Mutations in a nanobody designed against a DUF2249 domain protein

The target is a bacterial DUF2249 domain-containing protein.

Target sequence: MQTYAKVINVPDFPPKEKHPTIFNGFDELASGEMMMIVNDHDPRPLLYQFMLERPEQFSWEYLEEGPETWKVAISKK

Starting nanobody, numbered sequentially along the chain: QVQLVESGGALVQPGGSLRLSCAASGFSGPIKIVRWYRQAPGKEREWVAGMITGVDFTSYEDSVKGRFTISRDDARNTVYLQMNSLKPEDTAVYYCNVKKKRNYWGQGTQVTVSS

A model of the two together, with the target as the first chain:
């Protein structure tokens, strides 16, 4: 059973704050914890950013794939 | 047999430009994820720029956006970091990193920005 240490509704943040809010939230997770990202469109570019900036440190799972609401679980390894 | 060799580091004045190269050899198949890191004396190594080749995606650390550009020459199996408008705070050893089944690192190339 998975519980989320953090839930981030991305549209709540100005564009300049989105990356630091998400990545600081991820960095604050303990190993084995996960966070949920809620967005109004496919956050696939965020996956690519994690692949470049936090390699080997996360896993990514789509929980809901739109069309209006997108949810992703990001787990810290 | 896998090797990454960085080159192009030099001493330059503030405002100058450099192009770093990362020559890759010994890899079987295409290189998918490439990153540049840098490490200044007394600091932790930090991510600078990265590229995911299959989806034509690049990303940059905020302090280098608009000044640095990562690119690739598939024919030469070489990745580049074009660095413009260099500042003293860009002084560091620059490393390229390639991810296949595991991470591969070069030995680094020194960039010094000083008058």
């Amino acid at each position: 059973m998975q519980t989320y240490a953090k839930v981030i509704n991305v549209p709540d943040f100005p564009p300049k704050e989105k990356h630091p809010t998400i990545f600081n939230g991820f960095d604050e997770l303990a190993s084995g914890e996960m966070m949920m990202i809620v967005n109004d469109h496919d956050p696939r570019p965020l996956l690519y950013q994690f692949m470049l900036e936090r390699p080997e440190q996360f896993s990514w799972e789509y929980l809901e794939e739109g069309p209006e609401t997108w949810k992703v679980a990001i787990s810290k390894k | 047999q896998v090797q990454l060799v960085e080159s192009g580091g030099a001493l330059v004045q503030p405002g100058g430009s450099l192009r770093l190269s990362c020559a890759a050899s010994g890899f079987s198949g295409p290189i998918k994820i490439v990153r540049w890191y840098r490490q200044a004396p007394g600091k932790e190594r930090e991510w600078v720029a990265g590229m995911i080749t299959g989806v034509d995606f690049t990303s940059y650390e905020d302090s280098v956006k608009g000044r640095f550009t990562i690119s690739r020459d598939d024919a030469r199996n070489t990745v580049y970091l074009q660095m413009n408008s260099l500042k003293p705070e860009d002084t560091a050893v620059y490393y390229c990193n390639v991810k296949k089944k595991r991470n591969y690192w070069g030995q680094g190339t020194q960039v010094t920005v000083s008058s």

All structures and outcomes below were computed rather than measured, so the effects are plausible predictions that remain unverified.

Variant 1. With I52→Y/F57→N, both in CDR2 of the nanobody, predicted affinity decreased sharply from that of the starting design, which served as the baseline. I52 had rested against target Y48, M51 and L52, and F57 against target P45, Y48, Q49 and L52, so together they covered a largely hydrophobic stretch of helix. The variant could not be placed on the target with confidence. Tyrosine may have been too bulky at one site, or asparagine too small and polar at the other, but the two effects could not be separated. Neither mutation was kept.

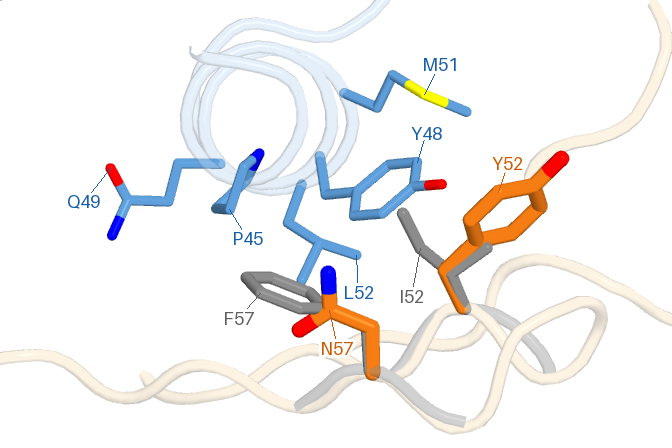
I52→Y/F57→N laid onto the earlier design's pose beside target P45, Y48, Q49, M51 and L52, with old side chains in gray, new ones in orange and target residues in blue. Throughout, dashed lines are the polar contacts of just the one model drawn; some don't hold up in repeat predictions, and the text doesn't count them.

Variant 2. The CDR3 mutation K99→Q was predicted to bind better than the baseline. The lysine had lain against target E56 and formed a salt bridge with it, whereas the glutamine only grazed target M51 and P55. The contacts alone did not explain the gain. One possibility is that the ion pair did little to repay the cost of drawing two charges out of water and restraining a flexible lysine. This variant became the baseline.

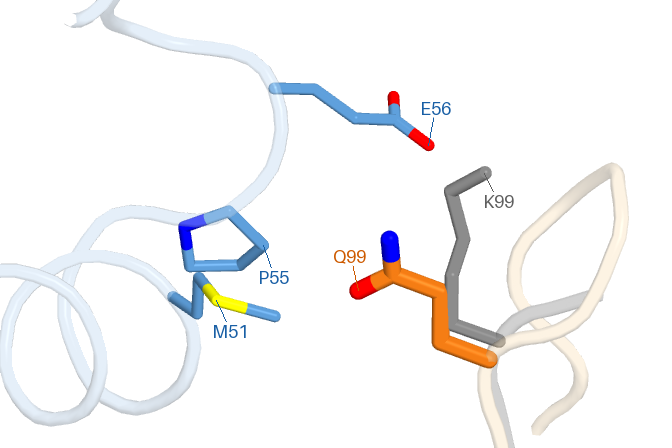
K99→Q with target M51, P55 and E56.

Variant 3. R35→F, in CDR1, sent computed binding steeply down. The arginine had donated hydrogen bonds to the backbone of target M51 and L52 while also packing against target L52 and P55. With phenylalanine, no reliable binding pose emerged. Backbone carbonyls near the end of a helix often lack partners within the helix, and the long, positively charged side chain of arginine is well suited to reach them. A phenyl ring cannot donate such bonds and has a very different shape, either of which could account for the loss. R35 was retained.

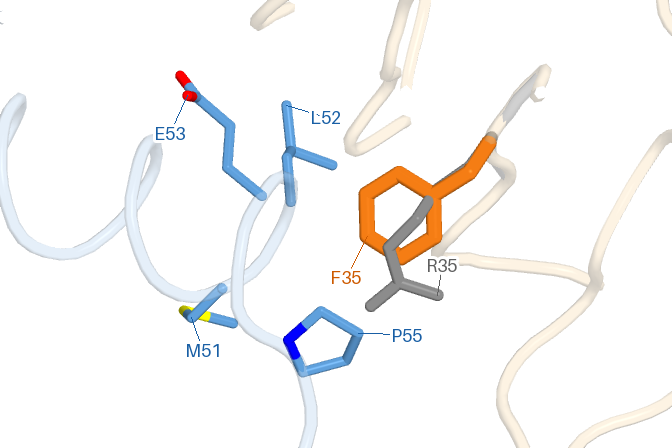
R35→F laid onto the earlier design's pose near target M51, L52, E53 and P55.

Variant 4. I52→W, in CDR2, was expected to reduce affinity severely. The isoleucine's contacts with target Y48, M51 and L52 gave way to a complex with no dependable arrangement. Tryptophan is also hydrophobic, so the likelier problem was its size and flat, rigid shape. Together with the tyrosine of variant 1, it suggested that this site had little room for an aromatic ring. The baseline was unchanged.

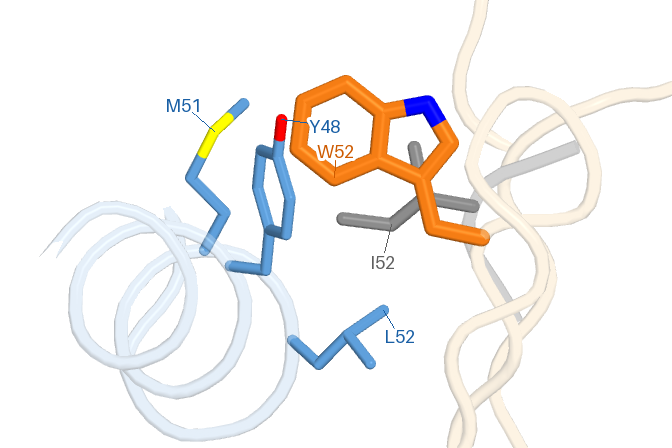
I52→W with target Y48, M51 and L52.

Variant 5. R35→L/N103→Y, in CDR1 and CDR3 respectively, came out behind in the prediction. Leucine still packed against target L52, but lost the arginine's contact with target P55 and both backbone hydrogen bonds. At binder position 103, a hydrogen bond from asparagine to target E56 was exchanged for tyrosine packing against target P55 and E56. Binder S59 also gained a hydrogen bond to target E53. Losing the arginine's bonds was a plausible cause of the decline, although the tyrosine's share was unknown. Both mutations were discarded.

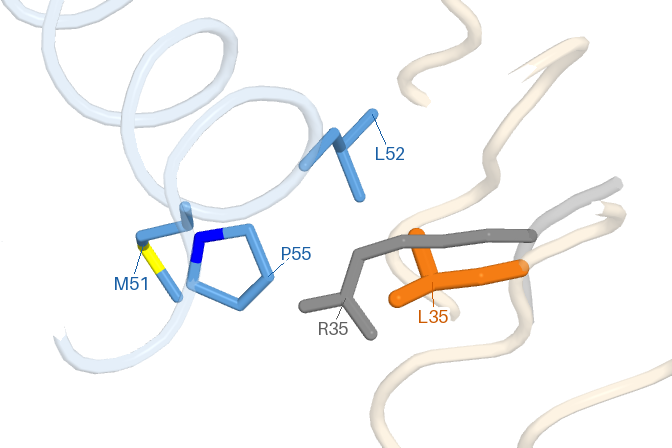
R35→L with target M51, L52 and P55.

Variant 6. For R35→Y/G50→K, in CDR1 and CDR2, the predicted affinity fell by a wide margin. The model found no convincing pose to replace the one in which R35 bonded to the target backbone and G50 lightly touched target L52. Tyrosine can donate a hydrogen bond, but it lacks the charge and flexibility of arginine. Lysine, meanwhile, put a long, charged side chain beside a target leucine where there had been no side chain at all. Either mutation could have disrupted the interface, and neither was carried forward.

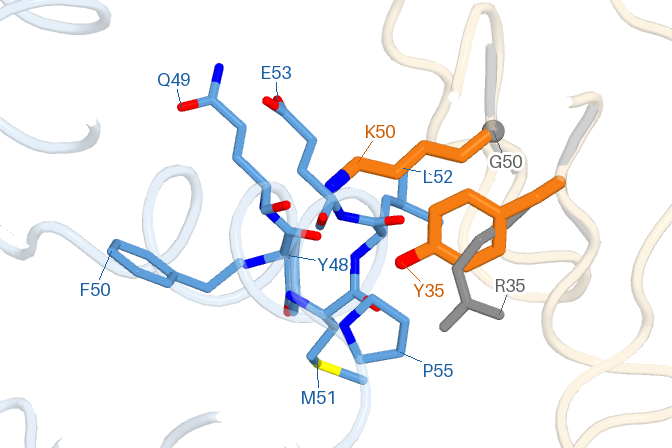
R35→Y/G50→K laid onto the earlier design's pose, with target Y48, Q49, F50, M51, L52, E53 and P55.

Variant 7. The nanobody carrying V55→F in CDR2 was predicted to bind worse. Valine and phenylalanine both packed against target Y48, so the larger side chain reached no new partner. Two aromatic rings can interact favorably, but only at a suitable distance and angle, and this position may have been better suited to a small residue. The contacts gave no firmer explanation. Valine stayed in the baseline.

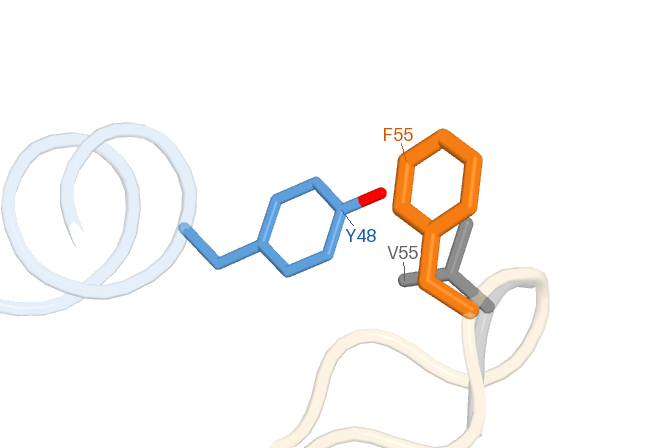
V55→F with target Y48.

Variant 8. Combining R35→Y in CDR1 with I52→T in CDR2 produced a large decrease in predicted affinity. The pair removed the arginine that bonded to the backbone of target M51 and L52 and altered the isoleucine that packed on those same residues and on target Y48. No trustworthy pose remained. Threonine is branched like isoleucine, but is smaller and would bring a hydroxyl group to a nonpolar surface. Since R35→Y had also been present in variant 6, this result said little about threonine itself. The baseline stood.

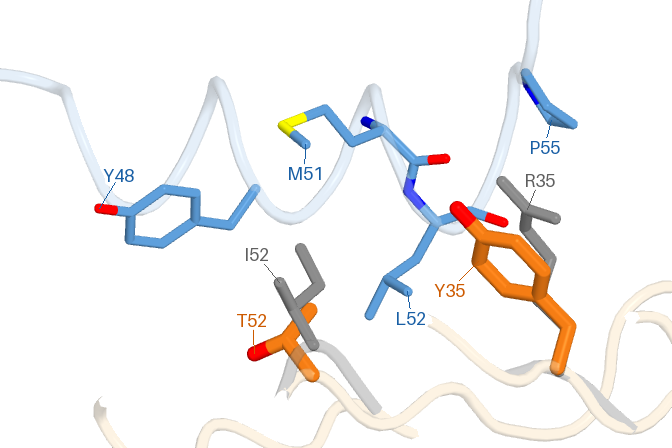
R35→Y/I52→T laid onto the earlier design's pose near target Y48, M51, L52 and P55.

Variant 9. R35→Q/I52→G, at the same two positions, was expected to reduce affinity greatly. Once again the binding geometry could not be modelled with confidence. Glutamine has hydrogen bond donors, but it is shorter than arginine and neutral, so it may have been unable to engage the target backbone in the same way. Glycine removed the entire side chain that had packed against target Y48, M51 and L52. With both sets of contacts affected, the loss could not be assigned to one mutation, and both were dropped.

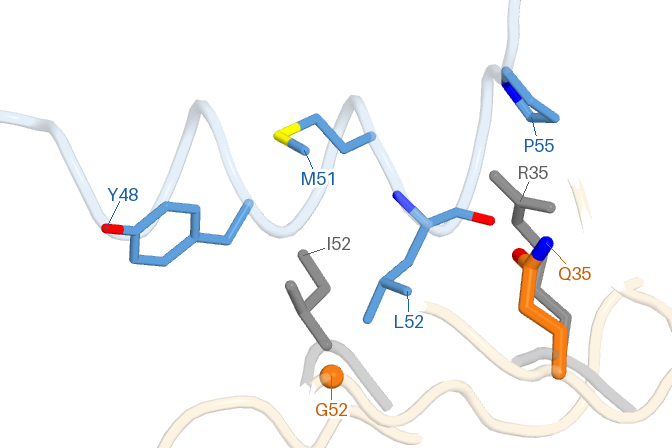
R35→Q/I52→G laid onto the earlier design's pose, with target Y48, M51, L52 and P55.

Variant 10. Computed binding went down with I52→V/Q99→K, which shortened a CDR2 side chain and restored the original CDR3 lysine. Valine kept the contacts with target Y48 and L52 but no longer reached target M51, and lysine re-formed its salt bridge with target E56. Elsewhere, binder I33 gained packing against target M51, and binder S59 a hydrogen bond to target E53. Two other hydrogen bonds disappeared, from binder R35 to the backbone of target L52 and from binder N103 to target E56. The result agreed with the preference for glutamine in variant 2, although the smaller valine may also have contributed. I52 and Q99 were retained.

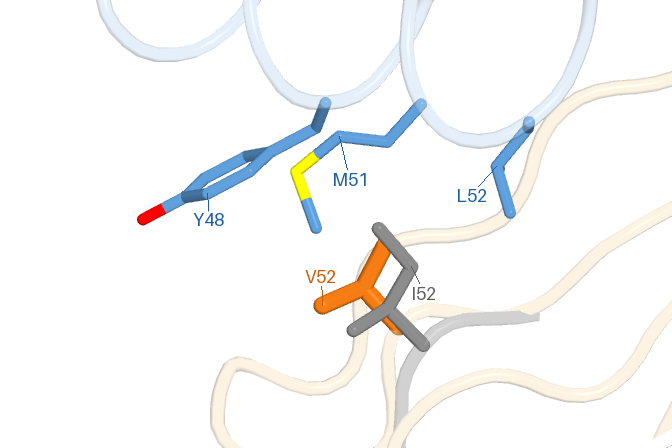
I52→V with target Y48, M51 and L52.

Variant 11. With D56→S/N103→I, in CDR2 and CDR3, predicted affinity increased. Neither aspartate nor serine at binder position 56 made a consistent contact with the target. At binder position 103, isoleucine gave up the hydrogen bond to target E56 and instead packed against target P55 and E56. The proline ring and the methylene groups of glutamate offer a nonpolar surface that could suit this side chain. Removing the aspartate's negative charge might also have helped at a distance, given the target's nearby E53 and E56, so isoleucine could not take sole credit. Both mutations entered the baseline.

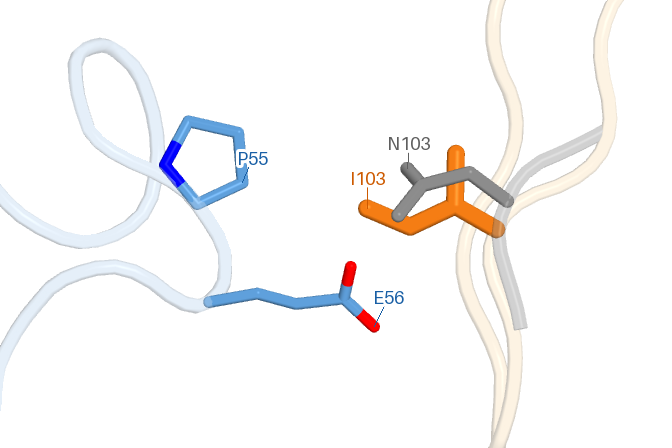
N103→I with target P55 and E56.

Variant 12. The single CDR2 mutation F57→G came out far behind in the prediction. In the baseline, the phenyl ring lay against target Y48, Q49 and L52, and without it the nanobody had no well-defined pose on the target. The ring probably supplied an important part of the buried hydrophobic surface, although glycine could also have loosened the loop. This reading was consistent with variant 1, in which asparagine had replaced the same ring. F57 was kept.

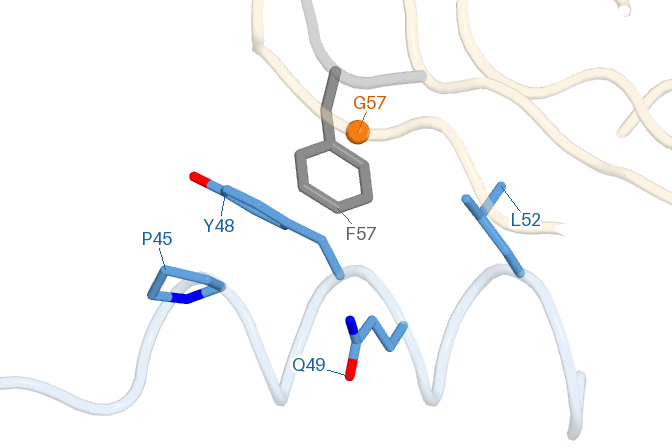
F57→G with target P45, Y48, Q49 and L52.

Variant 13. G54→S/S59→G, both in CDR2, was expected to enhance affinity. Binder position 54 had no persistent target contact before or after the mutation. S59 had brushed target Q49 and L52, while glycine brushed only L52. Elsewhere, the framework residue W47 formed a hydrogen bond to the backbone of target L52, a bond also seen in the starting design, and binder F57 stopped packing against target Q49. Removing the serine side chain at position 59 may have let the neighboring residues settle differently, but an effect of S54 on loop shape was also possible. The pair was adopted as the new baseline.

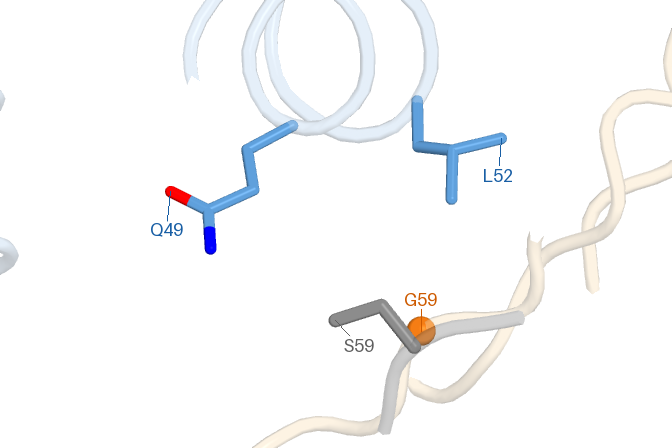
S59→G with target Q49 and L52.

Variant 14. Predicted affinity decreased when T58→H/I103→V was introduced into CDR2 and CDR3. Histidine, like threonine, made only glancing contact with target L52. Valine, one carbon smaller than isoleucine, still packed against target E56 but lost target P55. This supported the idea that reaching the proline was useful, though an indirect penalty from histidine could not be excluded. Neither mutation was taken forward.

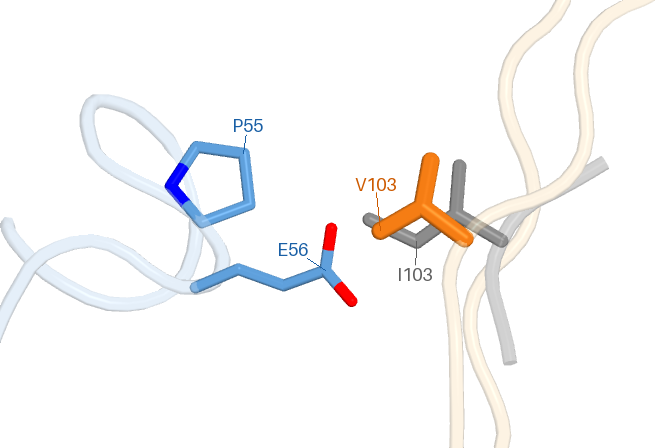
I103→V with target P55 and E56.

Variant 15. V55→T/T58→V, within CDR2, left computed binding essentially unchanged. Threonine packed against target Y48 as valine had, valine at binder position 58 only skimmed target L52 as threonine had, and binder F57 regained its contact with target Q49. Valine and threonine are close in size and shape, so both sites appeared to tolerate a change in polarity, unless two opposing effects cancelled. The existing baseline was kept.

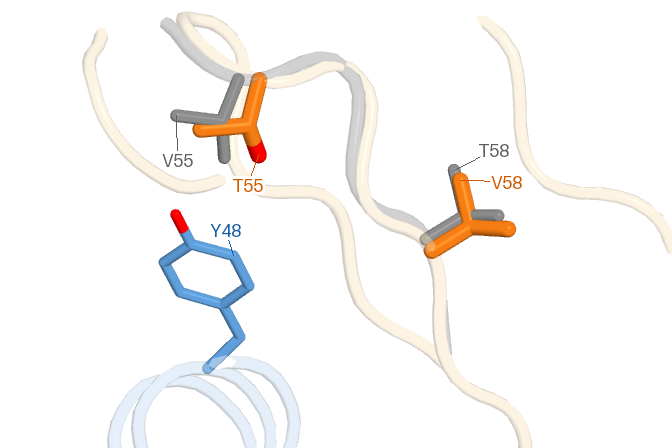
V55→T/T58→V with target Y48.

Variant 16. The design with R35→Q/T58→Y, in CDR1 and CDR2, was predicted to bind much worse. The baseline's R35 had bonded to the backbone of target M51 and L52, and its T58 had made only marginal contact with target L52. The variant yielded no credible pose. Loss of the arginine was the likelier cause, since every variant lacking it had fallen behind, but a bulky tyrosine could have added to the disruption. Both mutations were set aside.

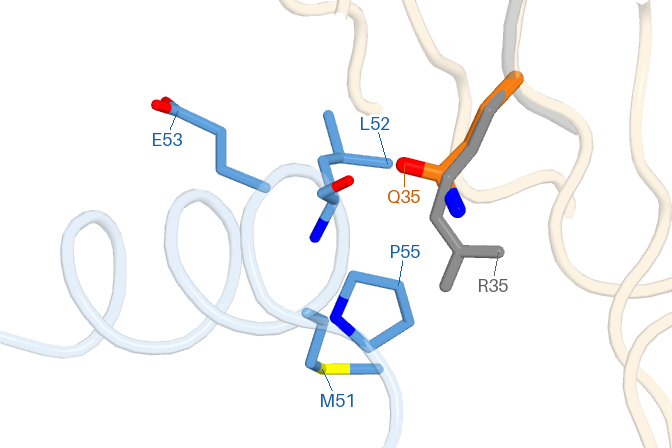
R35→Q laid onto the earlier design's pose near target M51, L52, E53 and P55.

The best design overall was variant 13, which carried G54→S/D56→S/S59→G/K99→Q/N103→I relative to the starting nanobody. It was predicted to bind far better than the start, and its interface was modelled with moderate confidence.

Final sequence: QVQLVESGGALVQPGGSLRLSCAASGFSGPIKIVRWYRQAPGKEREWVAGMITSVSFTGYEDSVKGRFTISRDDARNTVYLQMNSLKPEDTAVYYCNVQKKRIYWGQGTQVTVSS

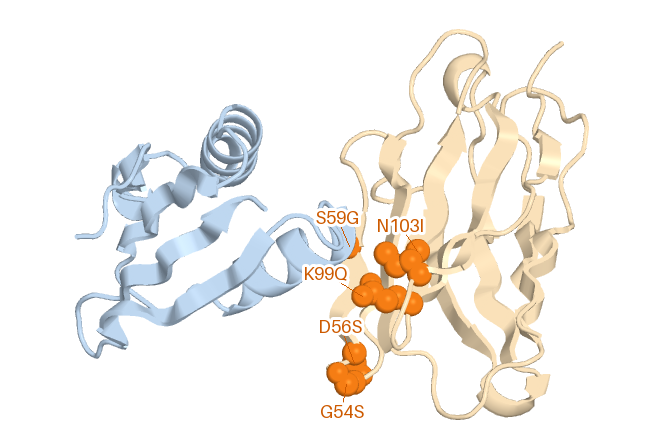
The whole final complex, with the target in pale blue, the nanobody in pale orange and the side chains that differ from the start as orange spheres.

The predictions favored a binder that covered the target's helical Y48, M51 and L52 with well-fitted hydrophobic side chains and offered hydrogen bonds to the backbone of M51 and L52. Binder R35 supplied bonds to both residues, and framework W47 added one to target L52 while packing against target L52 and E53. The hydrophobic cover came from a medium-sized aliphatic residue at binder position 52, an aromatic ring at 57 and a small branched residue at 55, with binder I33 also resting on target M51.

At the target's P55 and E56, the favored combination was a neutral glutamine at binder position 99 and an isoleucine at 103 that reached both residues. Serines at binder positions 54 and 56 and glycine at 59 belonged to the best design, but these, like I103, arrived in pairs, so their individual value remained uncertain. The predictions argued against replacing R35, stripping the ring from position 57, putting bulky aromatics at 52 or 55, or keeping lysine at 99 merely for its salt bridge to target E56.